# Mutating a nanobody against a Planctomycetota glycosyltransferase

The starting design was a 123-residue nanobody, modelled with its CDR3 loop lying across a strand and neighbouring helices of a glycosyltransferase from Planctomycetota. All structures and outcomes here were computed, and none was measured.

Target sequence: MRVAHVITRMILGGAQENTLLTCEDLLRIHEDDVLLVTGPPLGPEGSLLERAQAHQVPLAMIPSLRREVHPWHDVVAYRHIRRVIEGFRPDVVHTHSAKAGILGRAAATAAHVPAIATGC

Starting nanobody: QVQLVESGGGLVQAGGSLRLSCAASESLFNEYAMGWFRQAPGPEREFVATIEWGTGSPYYRNSVKGRFTISRDNAKNTVYLQMNNMKPEDTAVYYCAANEFLIFFGDFGYEYWGQGTQVTVSS

Predicted starting complex, target first:
Amino acid sequence: MRVAHVITRMILGGAQENTLLTCEDLLRIHEDDVLLVTGPPLGPEGSLLERAQAHQVPLAMIPSLRREVHPWHDVVAYRHIRRVIEGFRPDVVHTHSAKAGILGRAAATAAHVPAIATGC
Amino acid sequence: QVQLVESGGGLVQAGGSLRLSCAASESLFNEYAMGWFRQAPGPEREFVATIEWGTGSPYYRNSVKGRFTISRDNAKNTVYLQMNNMKPEDTAVYYCAANEFLIFFGDFGYEYWGQGTQVTVSS
């Protein structure tokens, strides 16, 4: 099963760490493929980015995916999320946060993803 | 529209070095990330290295860290992959790719691809 997680920022925090732990566990099982889609800033001390790299977690960093509402950046972010989803071809897109939820669900729907889930 | 052309592939003995080049058809300022990918017989295409054009920050697959170096020449619109201390498991077709944002450990979503260049490492 292929799962894409869409979150606005991968900064140090409980939810972000749990998402990364889930991706690491799925990759160790090797039957599932996972992808993290996130915007800047990623954890600047490198704990989350360095950790994702150390465990070779597939990750897309989309500079226009930000919490602030910006019509042009939001259109660009949507296009980039959609292209990543179309290339990865997930069975499930799981969105985490308000902005990533709106743009991620729109992109997943346009890419004909079979299942779309929302997180807390 | 960006076109990418790889060169520099060939045969090298284990422990040897080889330098790959990827020439882009137009300027790739701070808007693109460039990467090298490889595909050996059987396995899927795998990430090797990426360079963020704006910052010049490089990222590597763990198995090539310390042996491979990605670099760029803005004046020539060219990205290089210097491959040192090569091993038989480095044998593959190497592809250059370009994208508007960074993607690690996967080839999904890359927009522009070269045709590939064969690299063969003999014992």

Residues are numbered sequentially along each chain, not by an antibody scheme.

The nanobody's L102 and F104 formed backbone hydrogen bonds with the target's strand at M61 and L59, while I103 rested on target A60. Nanobody F101 and F108 covered largely hydrophobic patches, and F105 lay against target Q53, Q56 and V57. Target R83 formed hydrogen bonds with the nanobody's N99 and G109 and salt bridges with E100 and E111. From CDR2, Y59 touched target Q53.

Each trial mutated the best nanobody so far, called the parent, and was compared with it.

## Trial 1: F105I

F105I lowered the predicted affinity. Isoleucine kept contact with target Q56 and reached P58, but gave up Q53 and V57. Elsewhere, the nanobody's N99 lost its hydrogen bond to target R83, and packing by F101 and F108 thinned. A branched side chain probably could not span the surface that the flat ring had covered. The parent was kept.

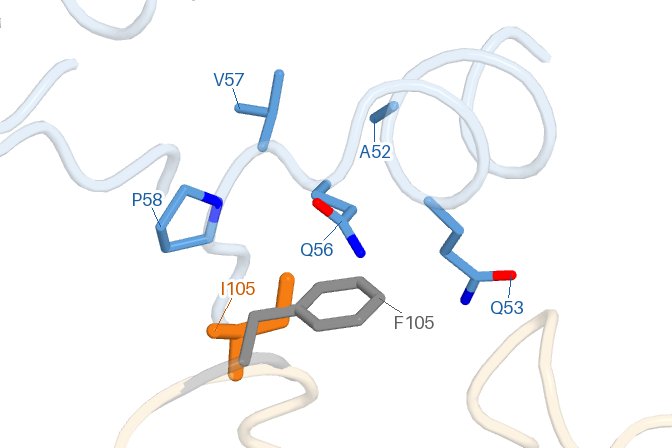
F105I, with the old side chain in gray, the new one in orange and target residues, including Q53, Q56, V57 and P58, in blue. Throughout, dashed lines are the polar contacts of just the one model drawn; the text goes by what most predictions agree on, which may be fewer bonds.

## Trial 2: N99K, L102I, F104L

The calculation strongly disfavored N99K with L102I and F104L, and the set was dropped. No reliable pose emerged. Lysine brought a positive charge to a position that had hydrogen-bonded to target R83, so repulsion was plausible, but the two changes along the paired strand could not be separated from it.

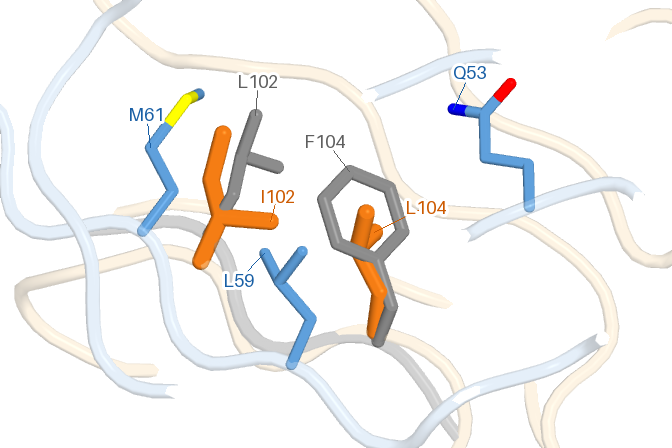
F104L and L102I beside target Q53, L59 and M61.

## Trial 3: L102F, I103Y, E111D

Together, L102F, I103Y and E111D made binding far less likely, by the model, and were discarded. The nanobody could not be placed with confidence. Larger rings may have crowded the target's strand around A60 and M61, or the shorter aspartate may have fallen short of target R83.

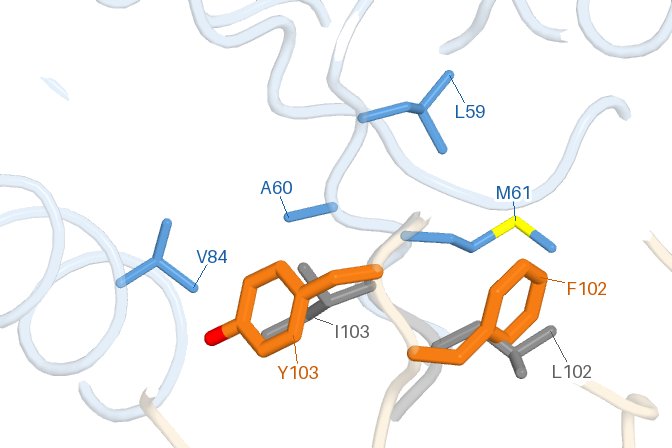
L102F and I103Y near target L59, A60, M61 and V84.

## Trial 4: F108I

With F108I, predicted affinity fell sharply, so the parent stayed. Phenylalanine had lain across target L35, P58, V84, G87 and F88, whereas the mutant had no dependable pose. Since isoleucine is also hydrophobic, this patch appeared to need the breadth of an aromatic ring.

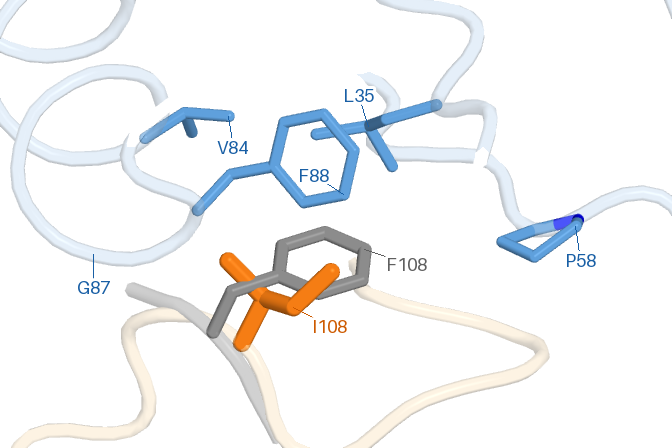
F108I among target L35, P58, V84, G87 and F88.

## Trial 5: I103H

I103H was heavily disfavored by the calculation and was not retained. Isoleucine had rested on target A60, and with histidine the binding arrangement became uncertain. A polar ring may have been poorly suited to this nonpolar stretch of the strand.

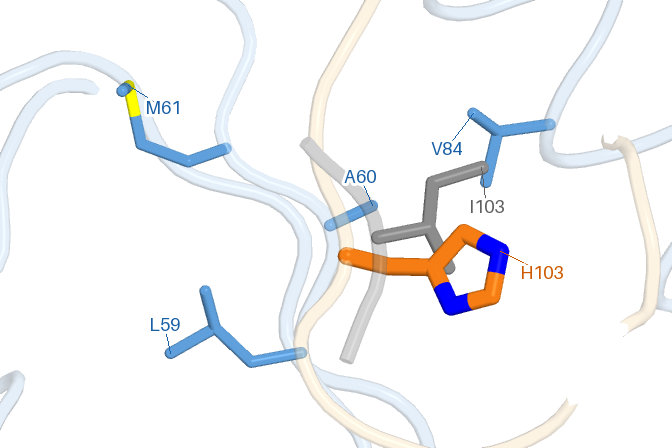
I103H near target L59, A60, M61 and V84.

## Trial 6: G109P

G109P made the nanobody less likely to bind, by the model, and the parent stood. Glycine's backbone had hydrogen-bonded to target R83, but the mutant's position was unresolved. Proline restricts the backbone and may have prevented a loop shape that glycine allowed.

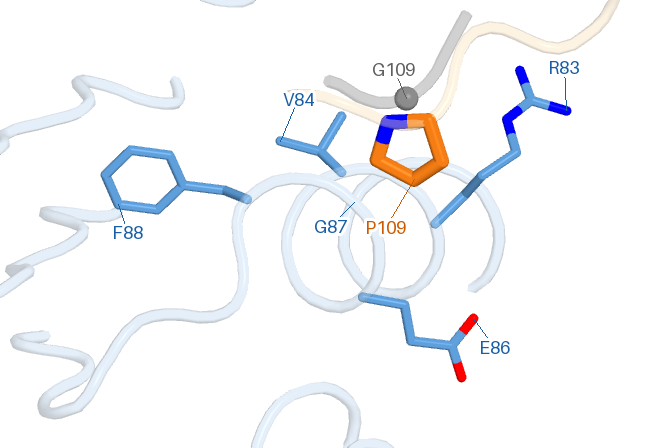
G109P, laid onto the parent's pose, near target R83, V84, E86 and G87.

## Trial 7: L102H

L102H raised the predicted affinity and became the new parent. Histidine preserved the backbone hydrogen bond with target M61 but lost leucine's packing against that residue. The contacts did not explain the gain, although they suggested that this position relied more on its backbone than on side-chain packing.

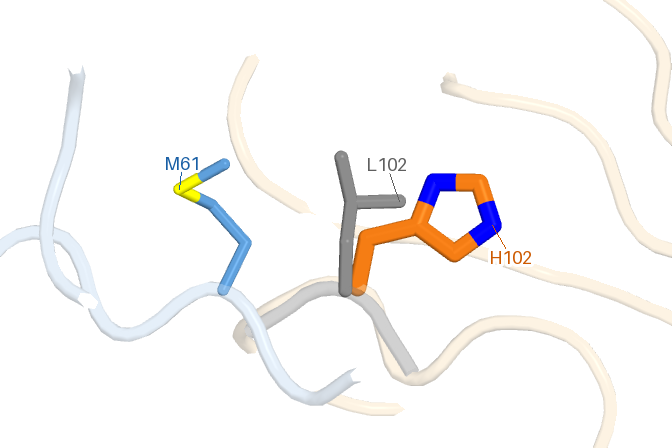
L102H beside target M61.

## Trial 8: I103V, F108G, G109R

Predicted affinity dropped steeply with I103V, F108G and G109R, and none was kept. No trustworthy pose was found. In this parent, I103 only grazed the target, so the likelier causes were removing the ring from the patch around target F88 and placing an arginine near target R83. Neither was isolated.

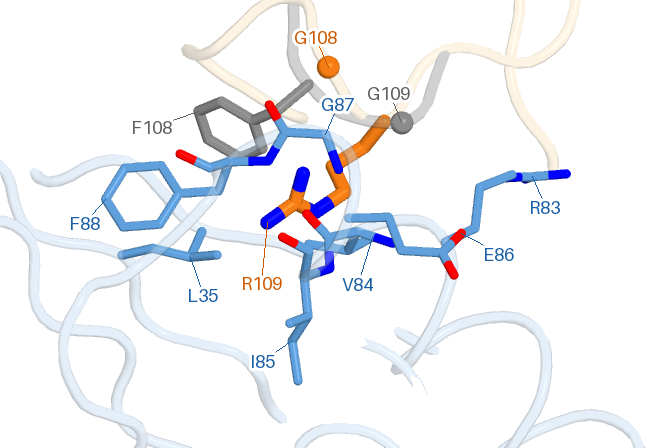
F108G and G109R, laid onto the parent's pose, near target L35, R83, V84 and F88.

## Trial 9: F105T

The calculation strongly disfavored F105T, leaving the parent unchanged. Threonine gained a hydrogen bond to the backbone of target L59 but lost the ring's packing on Q53 and Q56. The nanobody's F108 also lost contact with target P58. As in trial 1, a smaller side chain seemed unable to replace the ring, even with a new polar contact.

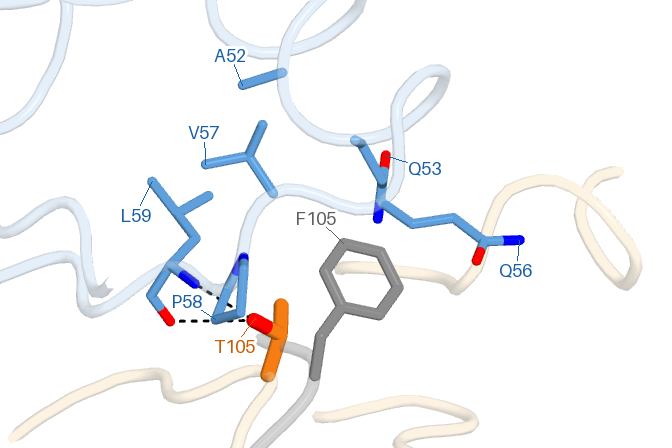
F105T near target Q53, Q56, P58 and L59.

## Trial 10: Y59Q, F101M, F105D

The nanobody carrying Y59Q, F101M and F105D was much less likely to bind, by the model, and was set aside. It had no well-defined pose. Each mutation removed an aromatic ring: Y59 had touched target Q53, F101 had covered I62, H80, R83 and V84, and F105 had met Q53 and Q56. Blame could not be apportioned.

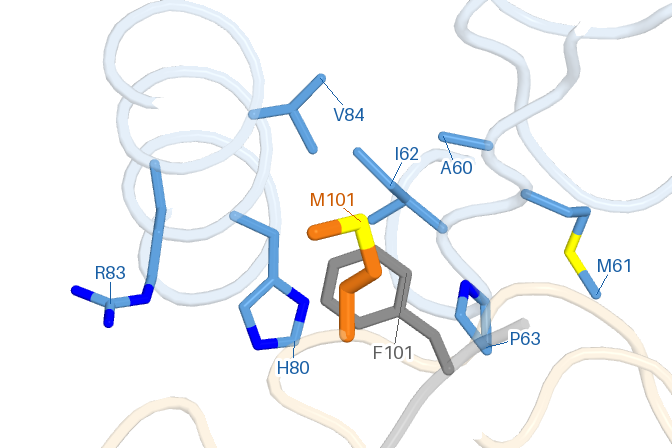
F101M near target I62, H80, R83 and V84.

## Trial 11: F101I, F105E, F108Y

Combining F101I, F105E and F108Y greatly decreased the predicted affinity, so the parent was retained. The model could not settle on a pose. Position 108 stayed aromatic, while 101 and 105 lost their rings and 105 gained a charge. Those losses could have sufficed, leaving the tyrosine's own effect unknown.

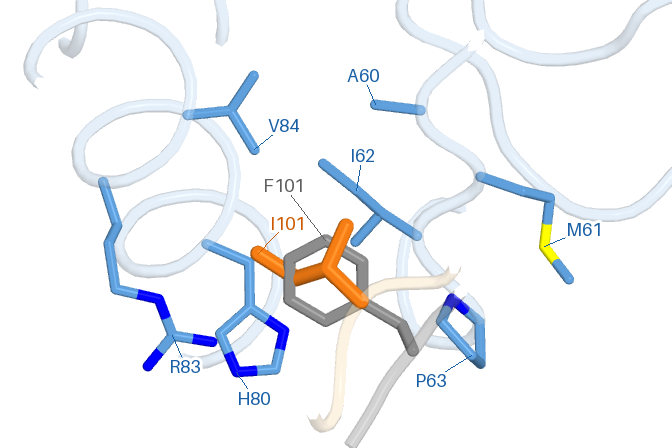
F101I near target I62, H80, R83 and V84.

## Trial 12: F104L

F104L left the predicted affinity essentially unchanged and was not adopted. Like phenylalanine, leucine packed against target L59 and kept the backbone hydrogen bond to it. The ring therefore appeared dispensable here, and this mutation alone was unlikely to explain trial 2.

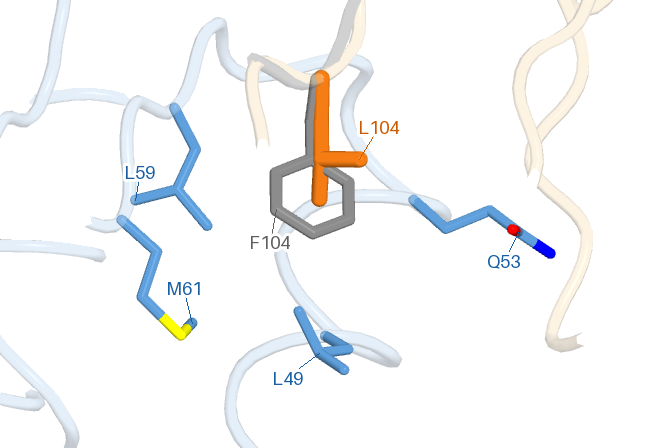
F104L near target L49, Q53, L59 and M61.

## Trial 13: F101N

F101N made binding much less likely, by the model, and was rejected. Phenylalanine had sat between target I62 on the strand and H80, R83 and V84 on a helix. Asparagine gave no reliable pose, probably because a small polar amide could not fill that largely hydrophobic space.

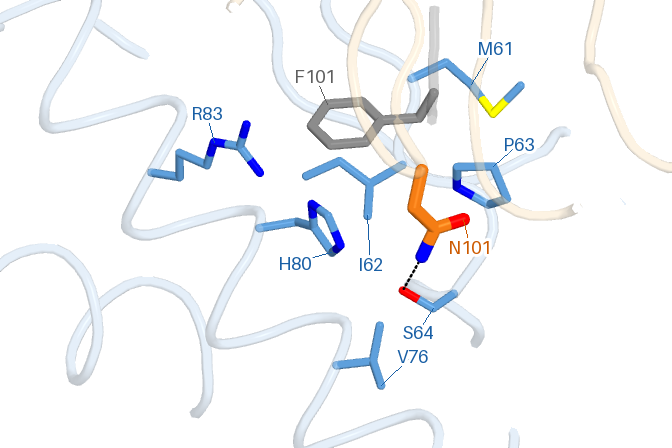
F101N near target I62, P63, H80 and R83.

## Trial 14: F105K, G109Y, E111Y

F105K, G109Y and E111Y were strongly disfavored as a set, and the parent remained. The mutant's placement was uncertain. It lacked both the ring that had met target Q53 and Q56 and the glutamate that had paired with target R83, and it carried a bulky residue in place of glycine. Any of these could have contributed.

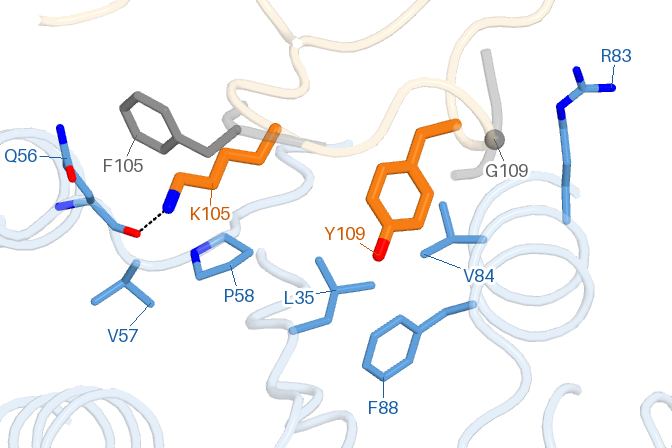
F105K and G109Y near target Q56, V57, P58, R83 and V84.

## Trial 15: H102L, F104L, F108Y

With H102L, F104L and F108Y, predicted affinity increased, and this variant became the parent. The restored L102 packed on target L49 and kept the backbone bond to M61. L104 kept its backbone bond to target L59 but no longer packed against it. Y108 still covered target L35, G87 and F88, though not P58 or V84.

Elsewhere, the nanobody's framework residue Y60 gained a backbone hydrogen bond to target Q53, and F105 reached target A52. Nanobody Y59 left target Q53, and F101 left R83. These shifts suggested that the nanobody had settled slightly differently, but no single mutation could be credited.

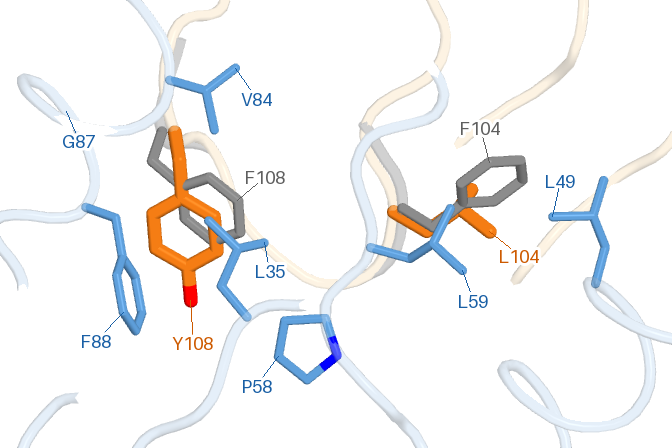
F108Y and F104L near target L35, L49, L59, G87 and F88.

## Trial 16: L104W

L104W caused a large decrease in predicted affinity and was not carried forward. Tryptophan kept the backbone bond to target L59, packed on L49, Q53, P58 and L59, and hydrogen-bonded to the backbone of V57. However, the nanobody's Y59 lost contact with target L49, and its Y60 lost backbone hydrogen bonds to target Q53 and Q56. The bulky indole seemed to gain local contacts by displacing its neighbours.

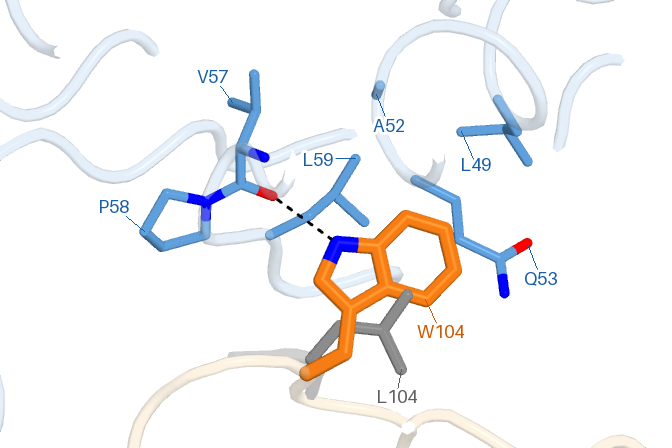
L104W among target L49, Q53, V57, P58 and L59.

## The final design

The best design came from trial 15. It had a confidently modelled interface and was far more likely to bind than the start, by the model. Because position 102 had returned to leucine, only F104L and F108Y distinguished it from the starting sequence.

Final nanobody: QVQLVESGGGLVQAGGSLRLSCAASESLFNEYAMGWFRQAPGPEREFVATIEWGTGSPYYRNSVKGRFTISRDNAKNTVYLQMNNMKPEDTAVYYCAANEFLILFGDYGYEYWGQGTQVTVSS

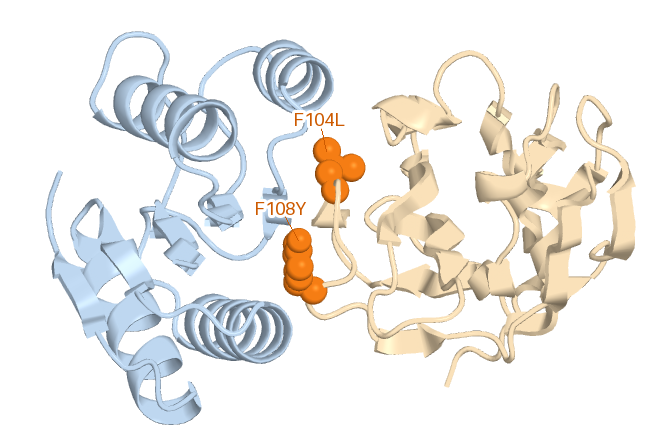
The final complex, with the target in pale blue, the nanobody in pale orange and side chains differing from the start as orange spheres.

## What this target wants from a binder

The predictions favored a CDR3 that paired its backbone with target L59 and M61, flanked by aromatic side chains. Phenylalanine was preferred at nanobody position 101, against target I62, H80 and V84, and at 105, against target A52, Q53, Q56 and V57. Position 108 suited phenylalanine or, in the final combination, tyrosine over target L35, G87 and F88.

Along the paired strand, the nanobody accepted leucine or histidine at 102 and phenylalanine or leucine at 104, and did best with isoleucine at 103. The final design also held target R83 through N99, G109 and E111, target H80 through E100, and target Q53 and Q56 through framework hydrogen bonds, although of these positions only 109 was mutated alone.

The calculations argued against smaller nonaromatic residues at 101, 105 or 108, histidine at 103, proline at 109 and tryptophan at 104. Extra contacts were not favored when they came at the expense of the surrounding interface.